# Fitting a helical minibinder to a DnaJ domain protein

How does a small protein cover a surface where aromatic rings and leucines lie beside acidic side chains and exposed loop backbone? It must bury the hydrophobic groups without leaving the polar ones short of partners. That is the problem posed by this site on the heat shock protein DnaJ domain protein from Leptotrichia, approached here with a 71-residue minibinder. Every structure and outcome below is a computed prediction, and none rests on a binding measurement.

Target sequence: MERNSIYDIKSVEDLKKVFKTFKEAKENVAQILNIEKATARSWQNLYEKYILPKTQEDMYFKDEVSKNIFYLVELNGKLQMDFLGVSYEFYTDEKKANKWYKQMVKKIHPDICRHPKATEAMQSLENLYKGMIRK

Starting binder: HPNYEGYSLEEKIRRARIAISQQQAFFLTIARYERLYPGNGEPMAALRELREAGERIFPEQQADLRRILAQ

Folding the sequences together gives this model.
């Protein structure tokens, strides 16, 4: 059960793959969420009521792209720079700054990434990059 | 930020207070995500790294505010 975290369930089909019966699914979902009982009338209702809100709440830590979006959107200052891998070198070496910028764009651009915060992250990335190449 | 020396005292104080408020929001956000991830998986490891970094960096920012207020 630990290896099939509730946060890996992204659809009703995934939910049905993890649990053999609806009764088992309700009991396990209640246990995982640390609630007394999961009340649901169907697989879809169980998913929408208890699973979907949790997976939507995790928009930042499920994969590397999402983590970088967190760093761009939710952090600032030195902490942000440290986690994005930005060094003072980027402010004096435009080739290094441009290489880093292009690598980040490949990961997070809204045309490539369907993250709900991708546009906001791209704005932050552009603002950071402008600061690196401005003299 | 590289242009910090160009700010008035009032602007320095305002920005420092914003930074302190962001420190609180940061730890609240980390705590929220820590509740979503049981055990020692990769998401929890990332959250731990962020928490440790905040605990190291934010005291330096608070010291900077004290120096600004002493001017």

Each variant is made from, and compared with, the baseline: the best design so far, initially the starting binder.

## The connecting loop and its flanking helices

Binder Tyr37, in the loop after the first helix, hydrogen-bonds to target Asp58 and rests against both Asp58 and Phe61. What follows from changing Tyr37 to Leu?

The modelled interface deteriorates sharply, and the binder can no longer be placed reliably. Leucine has neither a hydroxyl for the carboxylate nor a flat ring, and either loss could matter.

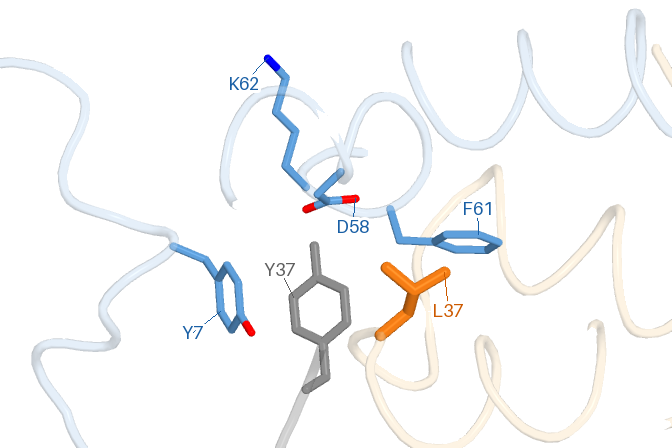
Tyr37 to Leu is overlaid on the baseline pose, with the old side chain gray, the new one orange and target residues, including Asp58 and Phe61, blue. In every panel, a dashed line is a polar contact in that particular model; the discussion ignores those that don't recur across predictions.

On the binder's second helix, Glu49 lies against target Phe83, while Leu50 sits among target Phe61, Phe70, Tyr71 and Phe83. How does a variant with Glu49 to Asp and Leu50 to Tyr fare?

Its modelled interface deteriorates greatly, leaving no trustworthy arrangement. Tyrosine may crowd the aromatic cluster and the shorter aspartate may fall short of Phe83, but this pairing cannot separate the effects.

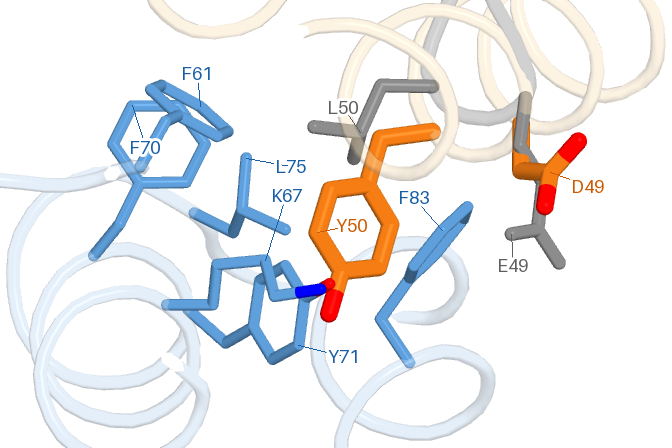
Glu49 to Asp and Leu50 to Tyr are overlaid on the baseline pose near target Phe61, Phe70, Tyr71 and Phe83.

Leu36 ends the binder's first helix and leans on target Glu57 and Asp58. What is the effect of Leu36 to Phe?

The result is a large deterioration of the modelled interface, with no dependable docking geometry. A rigid, nonpolar ring is plausibly too bulky beside this acidic loop.

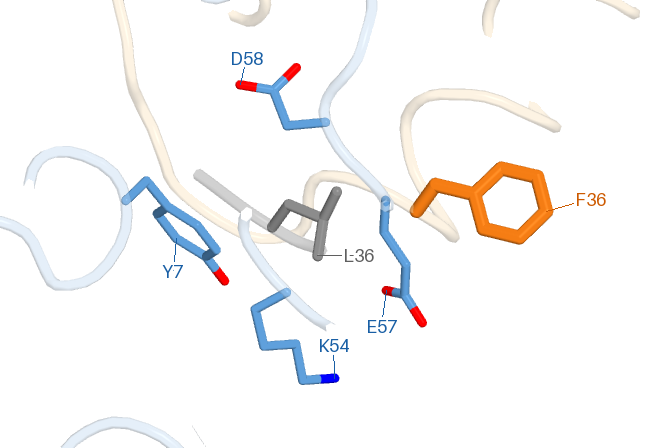
Leu36 to Phe is superimposed on the baseline pose beside target Tyr7, Lys54, Glu57 and Asp58.

Binder Ser21, in the first helix, has no persistent target contact, whereas Tyr37 engages target Asp58 and Phe61. What happens when Ser21 to Ala accompanies Tyr37 to Asp?

The modelled interface deteriorates severely, and the binder's position becomes uncertain. Aspartate removes the ring and would put negative charge near target Asp58. That makes it the likelier cause, although neither substitution is tested alone.

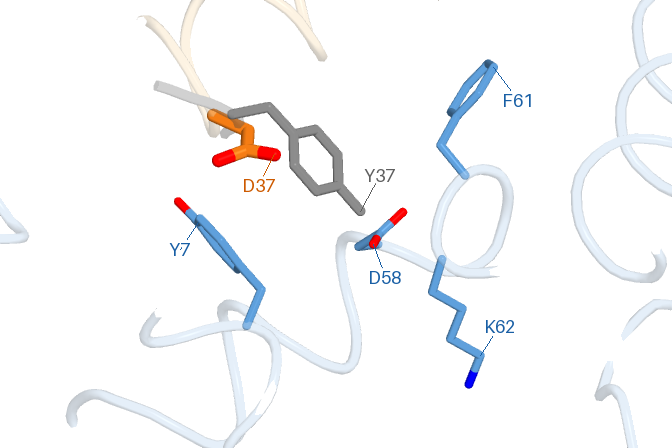
Tyr37 to Asp is overlaid on the baseline pose near target Asp58, Phe61 and Lys62.

Binder Leu50 is surrounded by the rings of target Phe61, Phe70, Tyr71 and Phe83. How does this cluster respond to Leu50 to Phe?

Here the modelled interface deteriorates heavily, and no convincing complex emerges. Aromatic neighbours do not guarantee room for another ring, and the space probably suits leucine's smaller, branched shape.

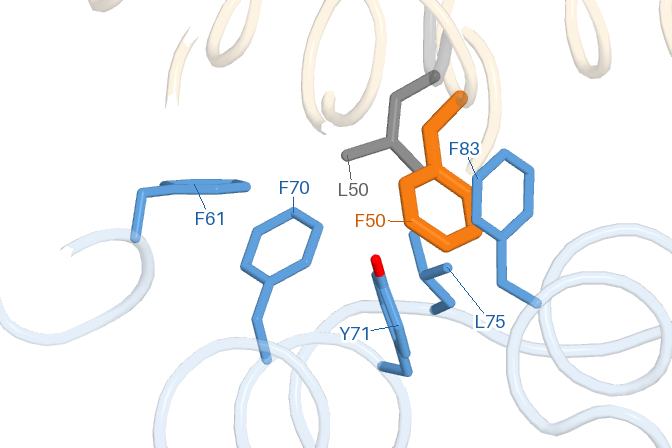
Leu50 to Phe is set on the baseline pose among target Phe61, Phe70, Tyr71, Leu75 and Phe83.

Suppose Tyr37 to Leu is combined with Glu49 to Arg, altering the binder's contact with target Asp58 and Phe61 as well as its contact with Phe83. What results?

The modelled interface deteriorates markedly, without a credible placement. The leucine substitution does this by itself, so the lesson about arginine is only that it offers no rescue.

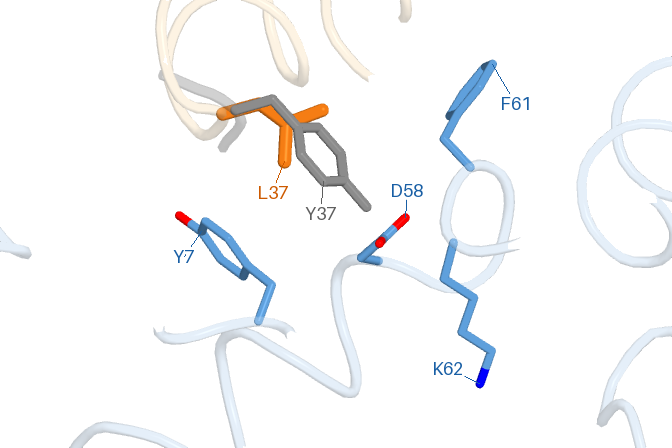
Tyr37 to Leu, from the double variant, is overlaid on the baseline pose near target Asp58 and Phe61.

Leu36 to Ile keeps the size of the binder side chain beside target Glu57 and Asp58 but moves its branch point toward the backbone. Does that matter?

The modelled interface holds about level, and the baseline stays. Ile36 only grazes target Pro53 and Gln56. Since giving up leucine's contacts has little net cost, they may contribute little.

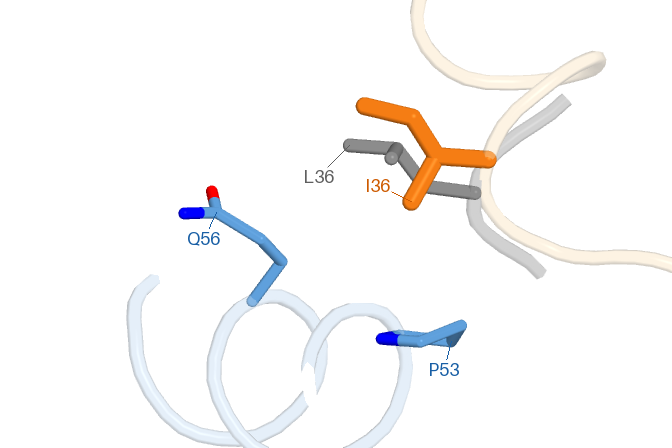
Leu36 to Ile appears near target Pro53 and Gln56, with the old binder overlaid on the new pose.

## The helical faces

Binder Arg32, on the first helix, just reaches target Glu57, and Phe58, on the second, lies against target Leu79. What comes of Arg32 to Gln together with Phe58 to His?

A steep deterioration of the modelled interface follows, and the docking is unresolved. The variant gives up a positive charge near an acidic patch and makes a hydrophobic contact more polar. Either could be responsible.

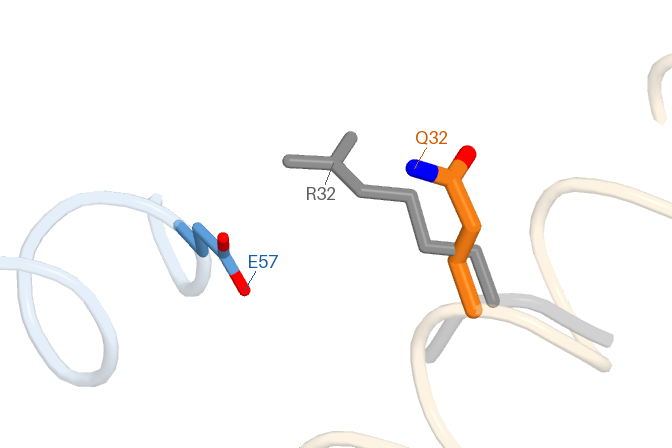
Arg32 to Gln is superimposed on the baseline pose beside target Glu57.

Binder Glu49 rests against the ring of target Phe83. What does Glu49 to Tyr do on its own?

The modelled interface deteriorates by a wide margin, with no reliable structure to inspect. Glutamate may suit this spot because its methylene groups can meet the ring while its charge stays in water, an arrangement that bulky tyrosine cannot copy.

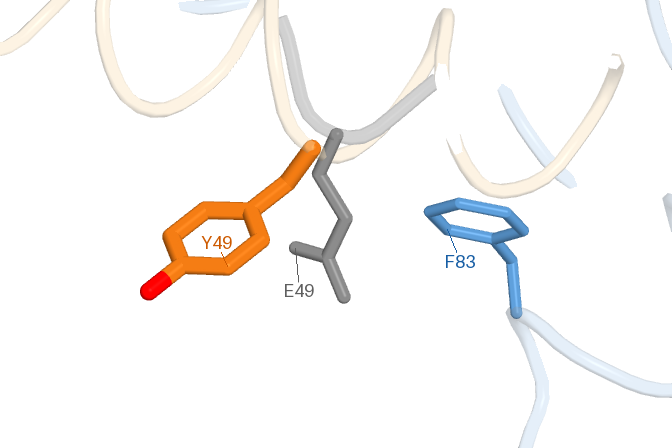
Glu49 to Tyr is overlaid on the baseline pose next to target Phe83.

Thr29, on the binder's first helix, contacts target Phe70. How does Thr29 to Tyr compare?

With this substitution the modelled interface deteriorates drastically, and the binder finds no well-defined position. The helix probably passes too close to the target to admit a much longer side chain.

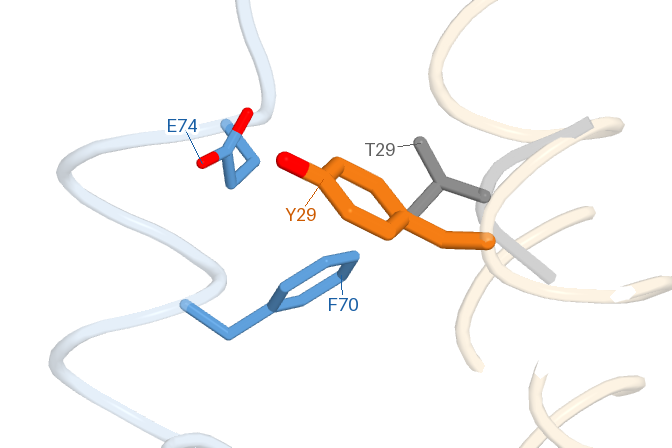
Thr29 to Tyr is set on the baseline pose beside target Phe70 and Glu74.

Now Leu50 to Tyr is made alone, at the binder position facing target Phe61, Phe70, Tyr71 and Phe83. What happens with binder Glu49 left intact?

The modelled interface again deteriorates sharply, leaving the placement in doubt. Tyrosine is therefore sufficient to explain the earlier double variant. Because phenylalanine also fares badly, ring size or shape is a likelier problem than the hydroxyl alone.

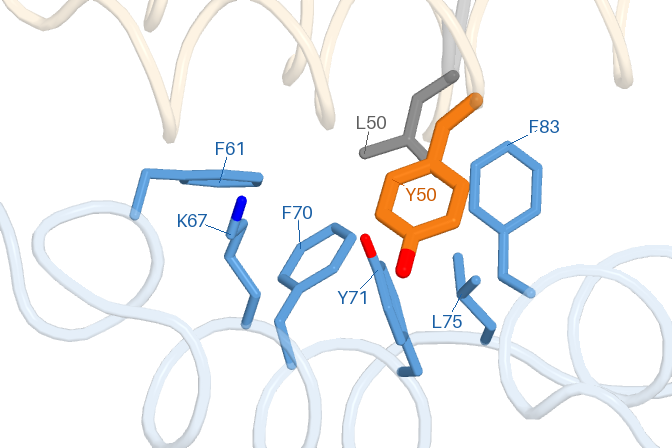
Leu50 to Tyr is overlaid on the baseline pose among target Phe61, Lys67, Phe70, Tyr71, Leu75 and Phe83.

## Beside the target's acidic loop

Leu36 to Ala trims the binder side chain that meets target Glu57 and Asp58 to a methyl group. What is the consequence?

The modelled interface improves greatly, and this variant becomes the baseline. Ala36 only brushes target Pro53 and Glu57, but farther away binder Gln22 gains contact with target Gly77, and binder Ala53 with target Leu79. Removing bulk at one end may let both helices settle better. That reading fits the order at this position: alanine first, leucine and isoleucine about equal, phenylalanine last.

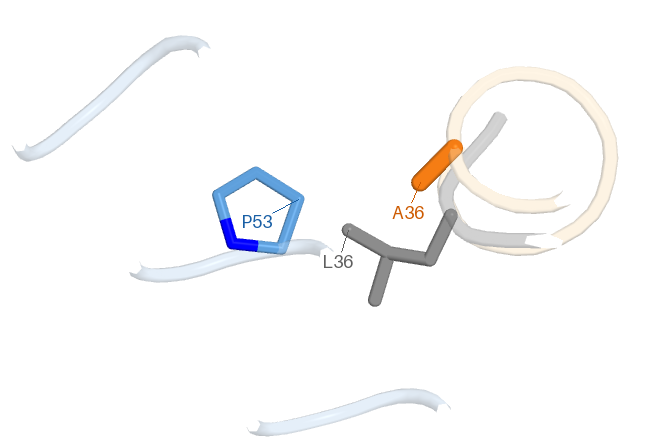
Leu36 to Ala is shown near target Pro53, with the old binder overlaid on the new pose.

In the Ala36 baseline, binder Tyr37 lies against target Glu57. How does Tyr37 to Asn fare?

The modelled interface deteriorates substantially. Asn37 makes only glancing contact with Glu57, and binder Gln22 loses its contact with target Gly77. Asparagine can form hydrogen bonds but presumably lacks the reach. Taken with the leucine and aspartate variants, this suggests a need for tyrosine's combination of broad ring and polar tip.

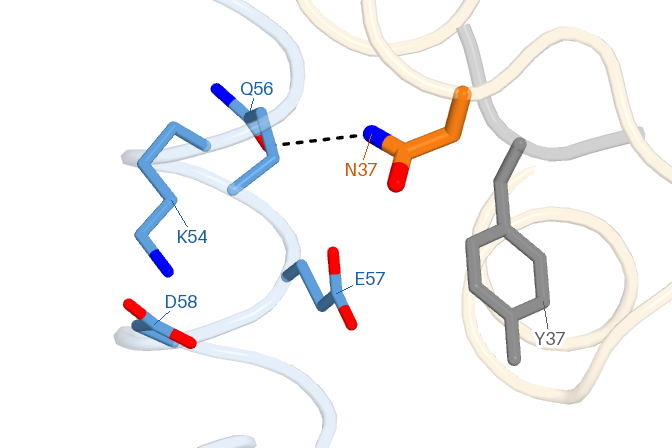
Tyr37 to Asn is shown with target Lys54, Gln56, Glu57 and Asp58.

His1, at the binder's amino terminus, has no lasting target contact, while Pro43, early in the second helix, sits against target Phe61. What follows from His1 to Asn with Pro43 to Ala?

The modelled interface improves, and both substitutions join the baseline. Asn1 lightly touches target Tyr88, and Ala43 keeps the Phe61 contact. Binder Asn40 now meets target Tyr7 and hydrogen-bonds to target Asp58. Releasing proline's backbone constraint may let the adjoining loop adjust, though neither substitution can be credited separately.

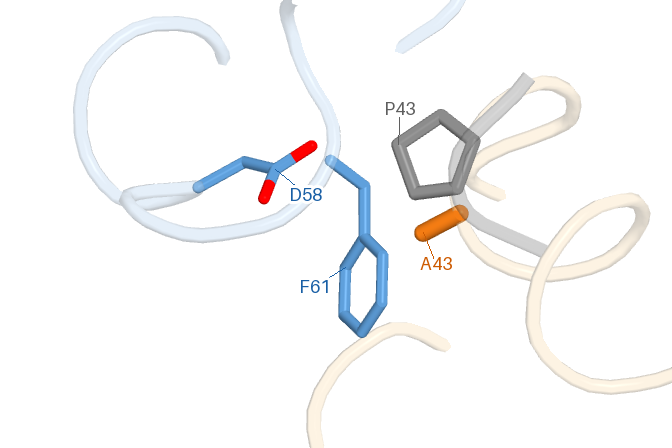
Pro43 to Ala appears beside target Asp58 and Phe61, with the old binder overlaid on the new pose.

Binder Ala36 now has only a faint contact with target Tyr7. What does Ala36 to Ile do in this setting?

The modelled interface deteriorates, so alanine stays. Ile36 finds no consistent partner, and packing is lost between binder Gln22, Thr29 and Asn40 and target Gly77, Glu74 and Tyr7, respectively. Bulk here again appears to affect the seating of distant residues.

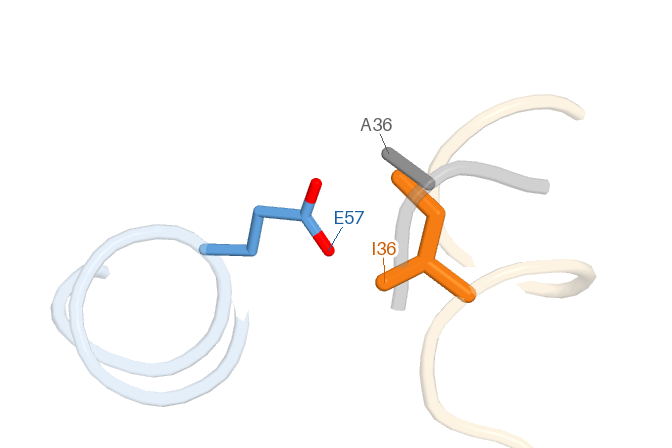
Ala36 to Ile is shown beside target Glu57.

## The second helix and the loop before it

Binder Ala53 nestles against target Leu79 and Phe83. What is the effect of the added methyl groups in Ala53 to Val?

They bring a large deterioration of the modelled interface. The binder shifts, and Val53 keeps Phe83 but loses Leu79. Binder Gln23, Thr29 and Tyr37 pick up target Leu79, Phe70 and Gln56, respectively, while contacts with target Gly77, Glu74 and Tyr7 are lost. Valine probably acts as a wedge where the helix needs to approach closely.

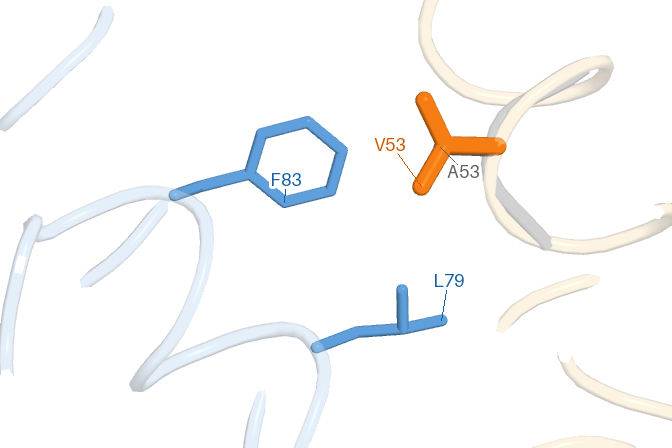
Ala53 to Val appears near target Leu79 and Phe83, with the old binder overlaid on the new pose.

Leu47, on the same binder helix, helps cover target Phe61. How does Leu47 to Phe turn out?

The modelled interface deteriorates strongly. Phe47 still meets Phe61, but the binder moves: its Tyr37 hydrogen-bonds to the backbone of target Pro53, and its Ala43 reaches target Glu57. Meanwhile binder Gln22, Thr29 and Tyr33 lose their packing against target Gly77, Glu74 and Tyr60, respectively. The ring seems to fit only at the expense of the first helix.

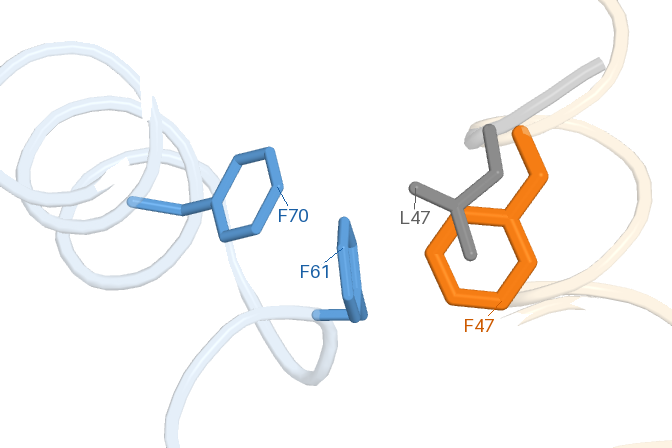
Leu47 to Phe is shown with target Phe61 and Phe70.

Asn40, in the binder's connecting loop, touches target Tyr7 and hydrogen-bonds to target Asp58. What happens with Asn40 to Glu?

The modelled interface deteriorates severely. Glu40 holds no stable contact, the binder is displaced, and the losses include the hydrogen bond from binder Tyr33 to target Glu74. An amide can donate a hydrogen bond to Asp58, whereas a carboxylate would likely be repelled.

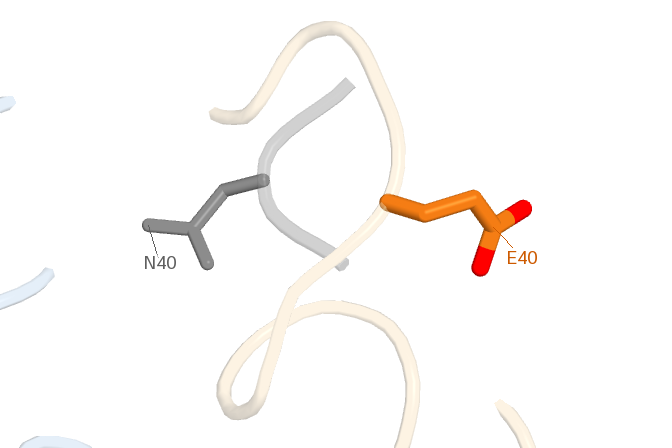
Asn40 to Glu is shown with the old binder overlaid on the new pose and no target residue near enough to draw.

## The first helix at the target's leucines

Binder Phe26 lies against target Leu75 and Leu79. What results from Phe26 to Asn, which exchanges a hydrophobic ring for a small amide?

The modelled interface improves, and the substitution is kept. Asn26 still contacts both leucines and adds a hydrogen bond to the backbone of target Asn76. Binder Gln23, Thr29 and Leu50 gain contacts with target Leu79, Phe70 and Leu75, respectively, although binder Ala53 loses Leu79. The amide probably satisfies exposed loop backbone, while its smaller size may let neighbours approach.

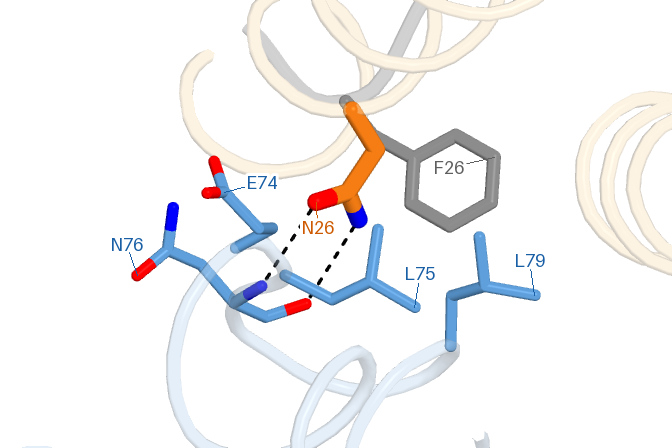
Phe26 to Asn is shown with target Glu74, Leu75, Asn76 and Leu79.

## The whole interface

The best design overall carries His1 to Asn, Phe26 to Asn, Leu36 to Ala and Pro43 to Ala. Its modelled interface improves greatly on the starting one and is predicted with confidence.

Final binder: NPNYEGYSLEEKIRRARIAISQQQANFLTIARYERAYPGNGEAMAALRELREAGERIFPEQQADLRRILAQ

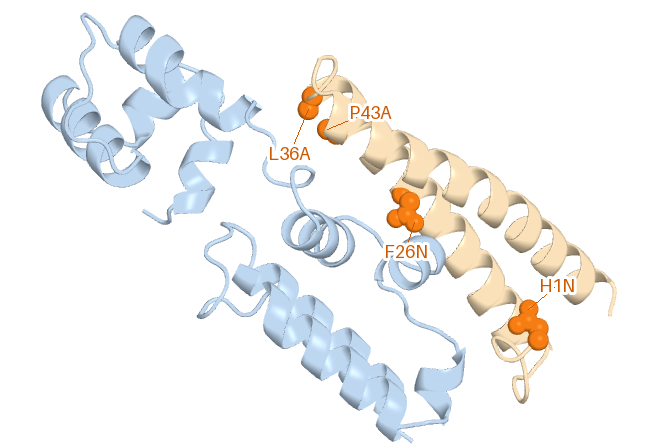
The final complex has the target in pale blue and the binder in pale orange, with side chains that differ from the start as orange spheres.

On the binder's second helix, the predictions favor compact aliphatic side chains against the target's rings. Leu50 sits among target Phe70, Tyr71, Leu75, Leu79 and Phe83. Binder Ala43, Ala46 and Leu47 cover target Phe61, binder Ala53 and the flexible Glu49 meet target Phe83, and binder Ile57 lies against target Lys78 and Leu79.

Around this core, they favor side chains that both pack and hydrogen-bond. Binder Tyr37 spans target Glu57, Asp58 and Phe61 while bonding to the Glu57 backbone, and the binder's Asn40 and Asn26 offer amides to target Asp58 and the Asn76 backbone. In the final model, target Glu74 also receives a hydrogen bond from binder Tyr33 and a salt bridge from binder Arg32, though neither is tested alone.

Above all, the predictions favor avoiding extra bulk on the binder: aromatic rings at positions 29, 36, 47, 49 and 50, and even valine at 53. They favor keeping position 36 as small as alanine, retaining tyrosine at 37, and leaving carboxylates out of loop positions that face target Asp58.